# Designing a minibinder for a PRC-barrel domain

The target is a PRC-barrel domain-containing protein from Eubacteriales.

Target sequence: MIKGSEFIGLPIKRENEKMMDYRVKDLIYTNNGSTLLAFIIKSPKISNRSTKVVPFKKIKEIQREGLVISSENDIMFSHQVPEIQEALINPIKVIGFHIYNYHGELFGIIKDTIIEKKRGNVIALVISKGIIDDFVEGYSILPLVSYIEFQQDRIFLGDHELNTLFLEGGGLKKLLGIE

Starting binder: NSKELEELEKKLNRALGKQFAKAIRKHSKEMAGMSPEEREELFDRLLDEFDDIYDEFEKELEKIKKSQ

In silico complex, binder last:
Amino acid sequence: MIKGSEFIGLPIKRENEKMMDYRVKDLIYTNNGSTLLAFIIKSPKISNRSTKVVPFKKIKEIQREGLVISSENDIMFSHQVPEIQEALINPIKVIGFHIYNYHGELFGIIKDTIIEKKRGNVIALVISKGIIDDFVEGYSILPLVSYIEFQQDRIFLGDHELNTLFLEGGGLKKLLGIE
Amino acid sequence: NSKELEELEKKLNRALGKQFAKAIRKHSKEMAGMSPEEREELFDRLLDEFDDIYDEFEKELEKIKKSQ
Repeated sequence: MIKGSEFIGLPIKRENEKMMDYRVKDLIYTNNGSTLLAFIIKSPKISNRSTKVVPFKKIKEIQREGLVISSENDIMFSHQVPEIQEALINPIKVIGFHIYNYHGELFGIIKDTIIEKKRGNVIALVISKGIIDDFVEGYSILPLVSYIEFQQDRIFLGDHELNTLFLEGGGLKKLLGIE
Repeated sequence: NSKELEELEKKLNRALGKQFAKAIRKHSKEMAGMSPEEREELFDRLLDEFDDIYDEFEKELEKIKKSQ
């Protein structure tokens, strides 16, 4: 697993080649925040017509030194990928979003995402409650559940959703009902 | 079938998220006494431990795919 913030600044490279002059500028998530959809690319040339992107599904391997793609053609303009173009209208960036309870009280700010590397699924959110609380208590982890929806730049959660659900002991196979 | 595997993947993602949150909560007192750098190191170690859990699940998914 990897933090979403760890992608920022990573270079793009082709298989068996040196690093390209492209770096991850930002992330694009699905509109429900559940999956990393694409990377926004900082290119050496400035373009105001369309954003350069790499779809997550085009990543062959995530390495510490860079993101591996198969072809330079996997670096695309956002208008070439309708799902990504649509996501960029109101981008769900997740990091920096405010979390409120249903009484309008600020619970915290999303500091990071926890992402599984195979499919780009977001499994949890790292939440900051403020510098003092983070220092005293550490970060809070909110597991991503299917009923969490992003409303532009914020999330509203009830007290039940704000509590972490704990799974009792046992193997993953037993917990997931596999065999 | 692809719908069954999709639902199983969603169950895994929820279980991983919940287990990771539980692991962080278990260490909350310890983390409160750490420097920022020490907390990041503990956090990264916990991420690596959960990679092993995810790899085990991927092996089980591959077995299911091969049987059907």

No binding measurements support what follows: every structure and outcome is a computed prediction.

## Positions along the binder's two helices

The first mutant carried E60A, in helix 2. The starting binder could not be placed reliably on the target, so E60 had no known partners. The swap was predicted to be deleterious. The mutant's position was just as uncertain, leaving no contacts to explain why.

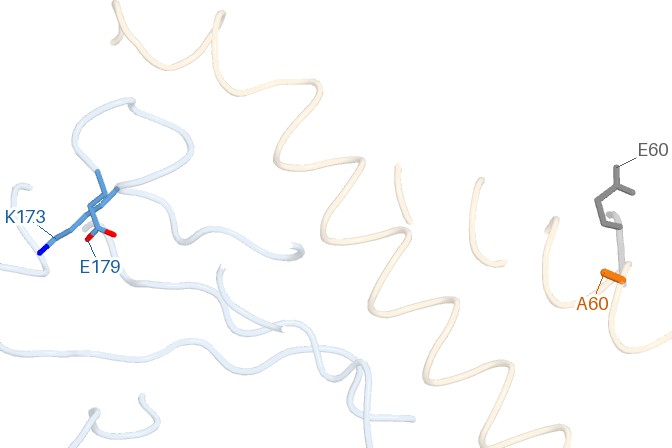
E60A near target K173 and E179, with the old side chain in gray, the new one in orange and target residues in blue. The close-ups each come from a single predicted structure, whose polar contacts are dashed; the description keeps to bonds found in a majority of the models.

A21L enlarged a helix 1 alanine whose contacts were likewise unknown. The modelled interaction got weaker, and again no dependable binding mode emerged.

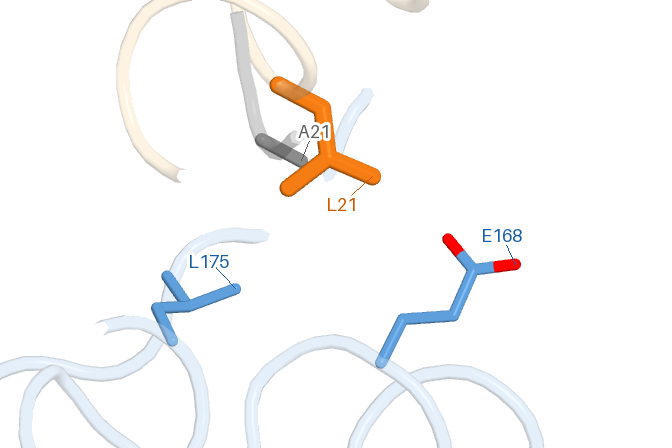
A21L near target E168 and L175, with the old binder overlaid on the new.

E40G/L61E changed two helix 2 residues, neither with an established partner. The result was a predicted loss, with the complex still unresolved. Glycine tends to destabilize helices and glutamate is a poor substitute for a hydrophobic side chain, but neither swap was tested alone.

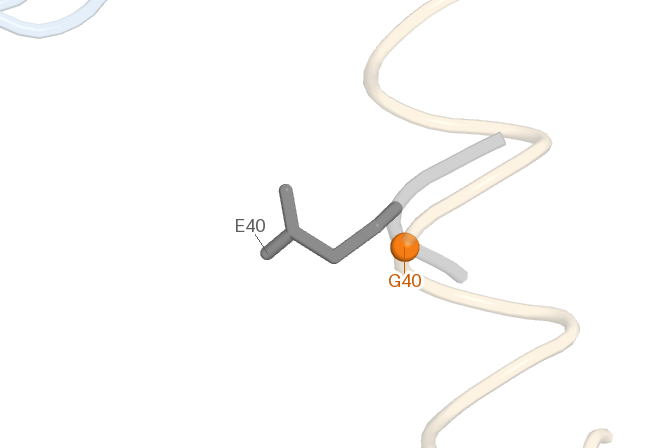
E40G, with the old binder overlaid on the new and no target residue close enough to draw.

L12K/A21K put two lysines into helix 1, at positions with no assignable contacts. This mutant was expected to be a weaker binder. It found no clear site either, so the cause remained open.

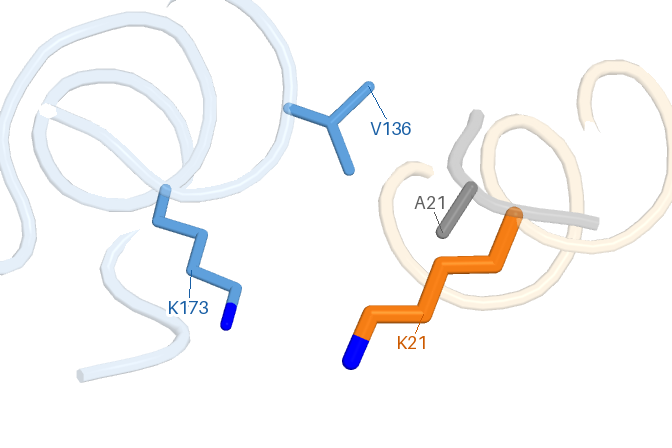
A21K near target V136 and K173, with the old binder overlaid on the new.

D44Y traded a helix 2 aspartate, its partners also unknown, for an aromatic ring. It was predicted to be deleterious, and the model was too uncertain to suggest a reason.

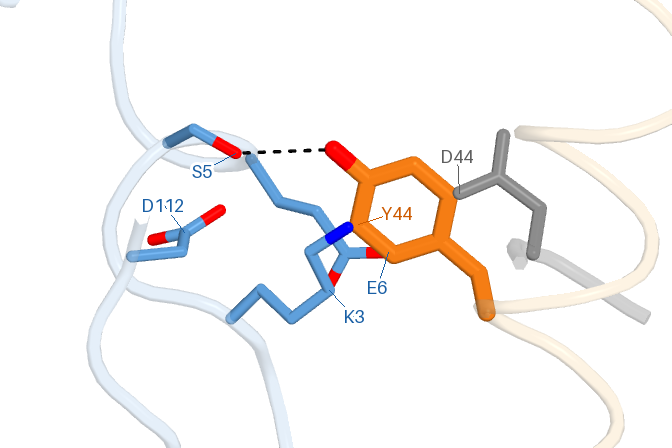
D44Y near target K3, S5, E6 and D112.

K22Y/F57Y placed a tyrosine in each helix of the starting binder, where neither old residue had a defined contact. The modelled interaction got stronger, and the binder now settled on a definite site. Y22 lay against target loop residues E168 and G169, while Y57 met target L172. A flat ring can rest on the exposed backbone around a glycine, which may have helped, although the credit belonged to the pair. This became the best design so far.

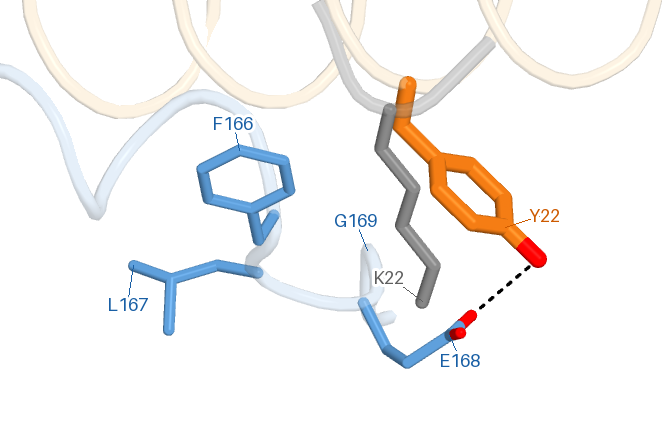
K22Y with target F166, L167, E168 and G169.

## Facing the target's hydrophobic side chains

A32R/Y57F altered a helix 1 alanine that rested on target V136 and the tyrosine touching target L172. Together they were predicted to be neutral, and neither was kept. R32 only grazed target V136 and E137, and F57 shifted to target L176. Binder K11, R14 and L16 picked up contacts with target L176, V145 and L172, respectively. The hydroxyl of Y57 may be dispensable, though the two swaps could have offset each other.

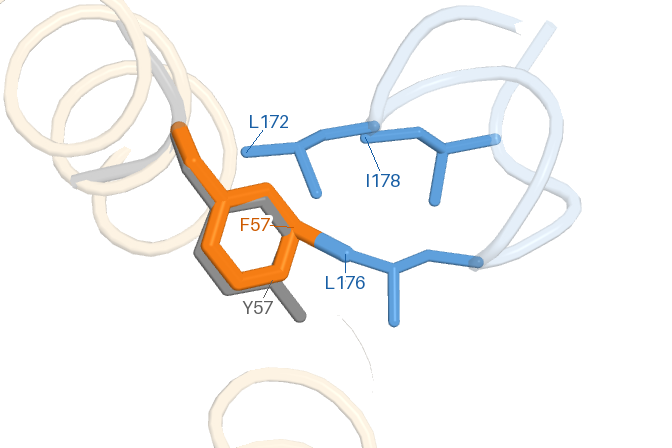
Y57F with target L172, L176 and I178.

F43Y added a hydroxyl to a helix 2 ring nestled among target K3, I114, V126 and I141. A predicted loss followed, and the binder no longer had a reliable placement. That mostly hydrophobic pocket probably could not accommodate a polar group.

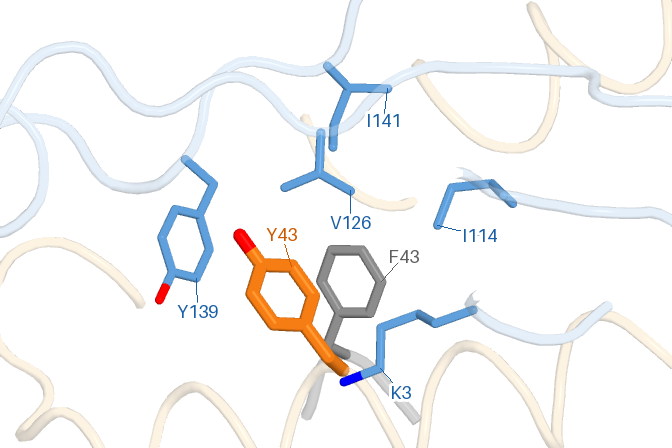
F43Y overlaid on the earlier complex, with target K3, I114, V126, Y139 and I141.

## Helix 1 and the surface around target P143

A21V enlarged an alanine that, in the best design so far, sat against target I141 and P143. The mutant was expected to be a weaker binder, and its position became uncertain. Valine branches close to the backbone and may have been too bulky here.

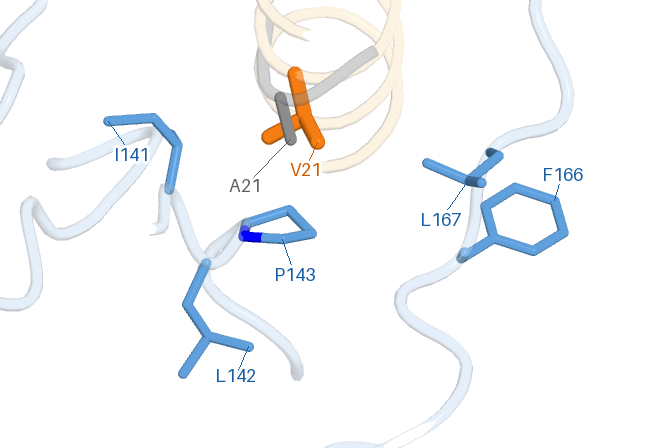
A21V with target I141, L142, P143, F166 and L167.

K18I replaced a helix 1 lysine whose only partner was target P143. The modelled interaction got much stronger. I18 kept that contact and also reached target V145, L167 and L175, so a hydrophobic side chain apparently filled a patch that the charged one had left largely unused. Nearby, binder R14 met target V145, binder L16 met target L172, and binder Q19 hydrogen-bonded to the backbone of target G171. K18I joined the two tyrosines in the best design so far.

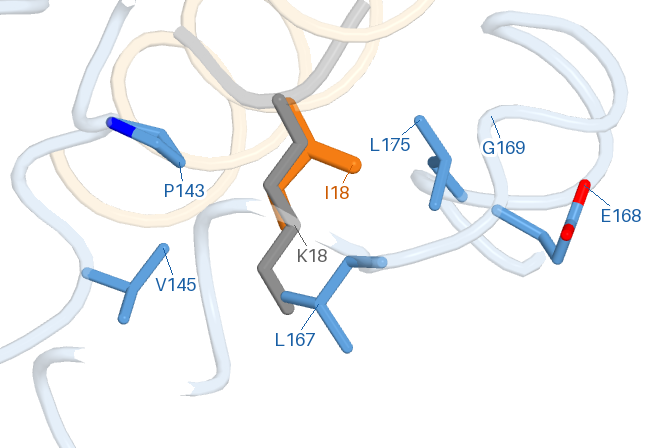
K18I with target P143, V145, L167, E168, G169 and L175.

A32V changed an alanine that now only brushed target V136. The prediction was neutral, and the alanine stayed. Valine made the same glancing contact, suggesting that this position lay at the rim of the interface.

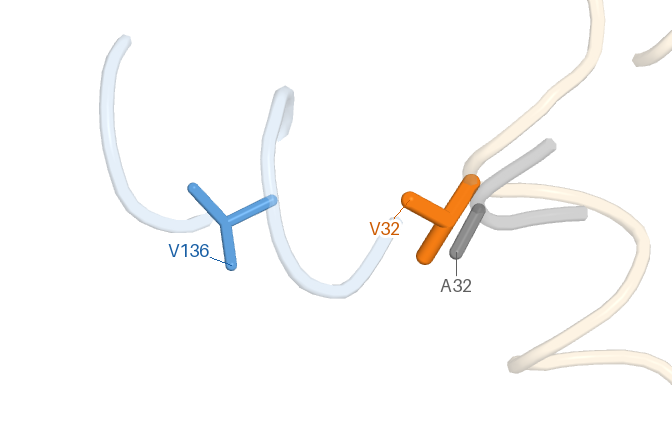
A32V beside target V136.

A21V was then tried with I18 in place, the alanine still resting on target I141 and P143. It was predicted to be strongly deleterious. Valine touched the same two residues, but contacts elsewhere changed. Binder Q19 lost its hold on target G171, hydrogen bond included, and binder L16 moved from target L172 to I123. A new salt bridge from binder D55 to target K118, and a contact from binder I64 to target I178, did not compensate. The extra bulk probably nudged the helix out of position, consistent with the predicted loss in every mutant that enlarged A21.

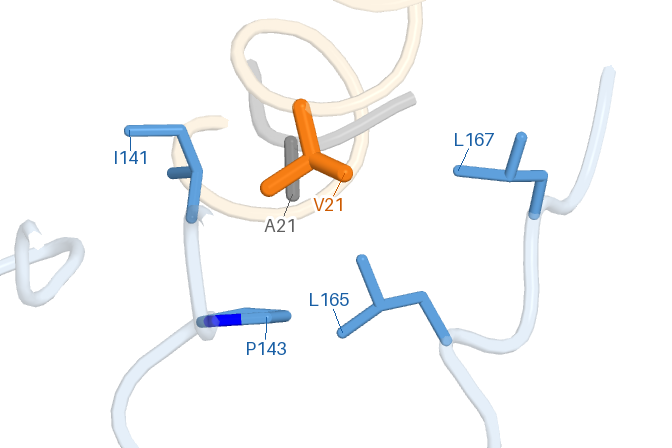
A21V with target I141, P143, L165 and L167.

G17E introduced a charged side chain where a helix 1 glycine lightly touched target I123 and P143. This brought a large predicted loss, and the binder could no longer be located with confidence. Glycine likely let the helix approach closely, whereas glutamate would crowd a nonpolar surface and bury a charge.

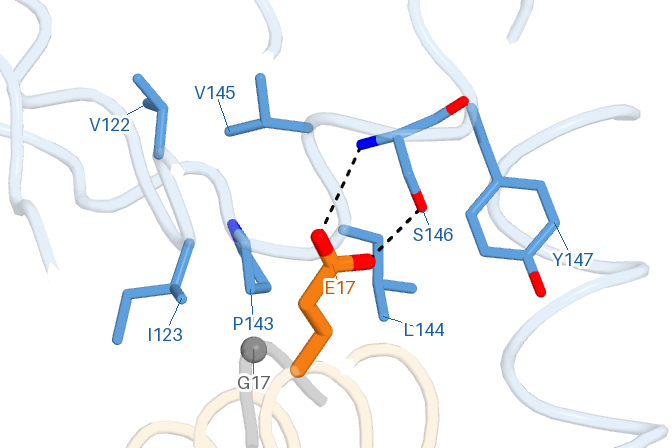
G17E with target V122, I123, P143, L144, V145, S146 and Y147.

## Helix 1 and the target's loops

Y22N removed the ring lying against target E168 and G169. The mutant was expected to be a weaker binder. Asparagine formed a hydrogen bond to the backbone of target L167, but binder A15, L16 and I18 lost contacts with target L176, L172 and L175, respectively. The ring's broad surface seemed to be worth more than one polar bond, perhaps because it steadied this stretch of the target.

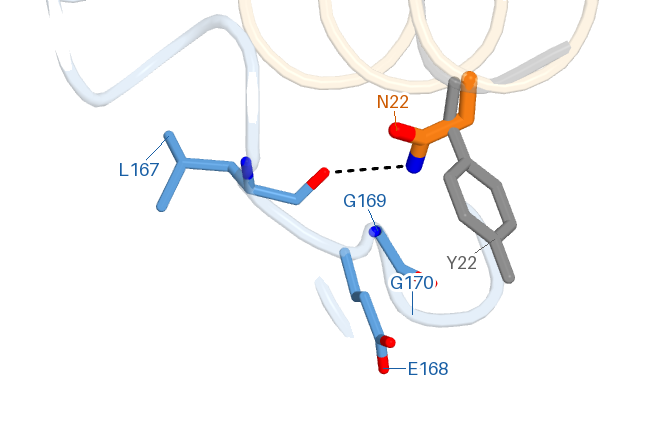
Y22N with target L167, E168, G169 and G170.

L12R replaced a helix 1 leucine that leaned on target L176. The swap was predicted to be beneficial and was kept. R12 ended up near target R119, another positive charge. Binder I64 gained a contact with target I178, while binder N13, A15 and L16 lost theirs with target I123, L176 and L172. These changes did not readily explain the outcome.

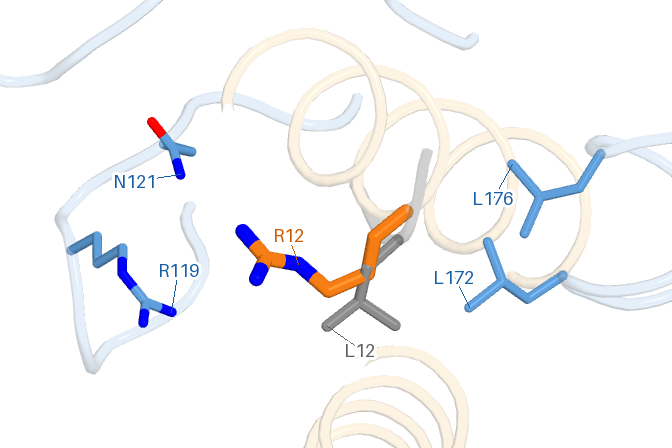
L12R with target R119, N121, L172 and L176.

## The interface as a whole

The best design overall carried L12R/K18I/K22Y/F57Y. It had a confidently modelled interface and was expected to be a much stronger binder than the starting sequence.

Final binder: NSKELEELEKKRNRALGIQFAYAIRKHSKEMAGMSPEEREELFDRLLDEFDDIYDEYEKELEKIKKSQ

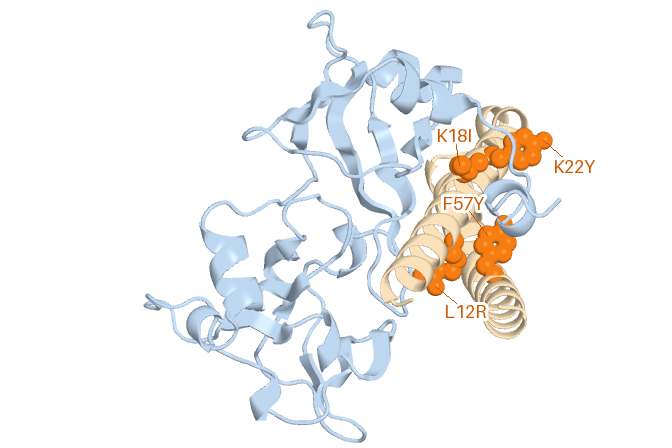
The final complex, with the target in pale blue, the binder in pale orange and the changed side chains as orange spheres.

The predictions favored a hydrophobic center. Binder position 18 did best with isoleucine against target P143, V145 and L167, and position 43 with phenylalanine in the pocket by target I114 and I141. Position 22 preferred an aromatic ring on target E168 and G169. Either phenylalanine or tyrosine seemed acceptable at binder position 57, near target L172, while position 32 tolerated both small and large residues. Arginine was favored over leucine at position 12, for unclear reasons.

Other modelled contacts were not tested individually. Binder F20, L47 and F50 gathered around target M1, and binder R14 and R25 hydrogen-bonded to the target backbone. Binder E40, D51, D55 and E58 formed salt bridges with target K3, K117, K118 and R119, respectively, suggesting that acidic residues suit that side of helix 2.

Above all, the predictions favored keeping binder G17 and A21 small where helix 1 passes target P143. They argued against added bulk or charge at those positions, a hydroxyl on binder F43, and a small polar residue in place of binder Y22.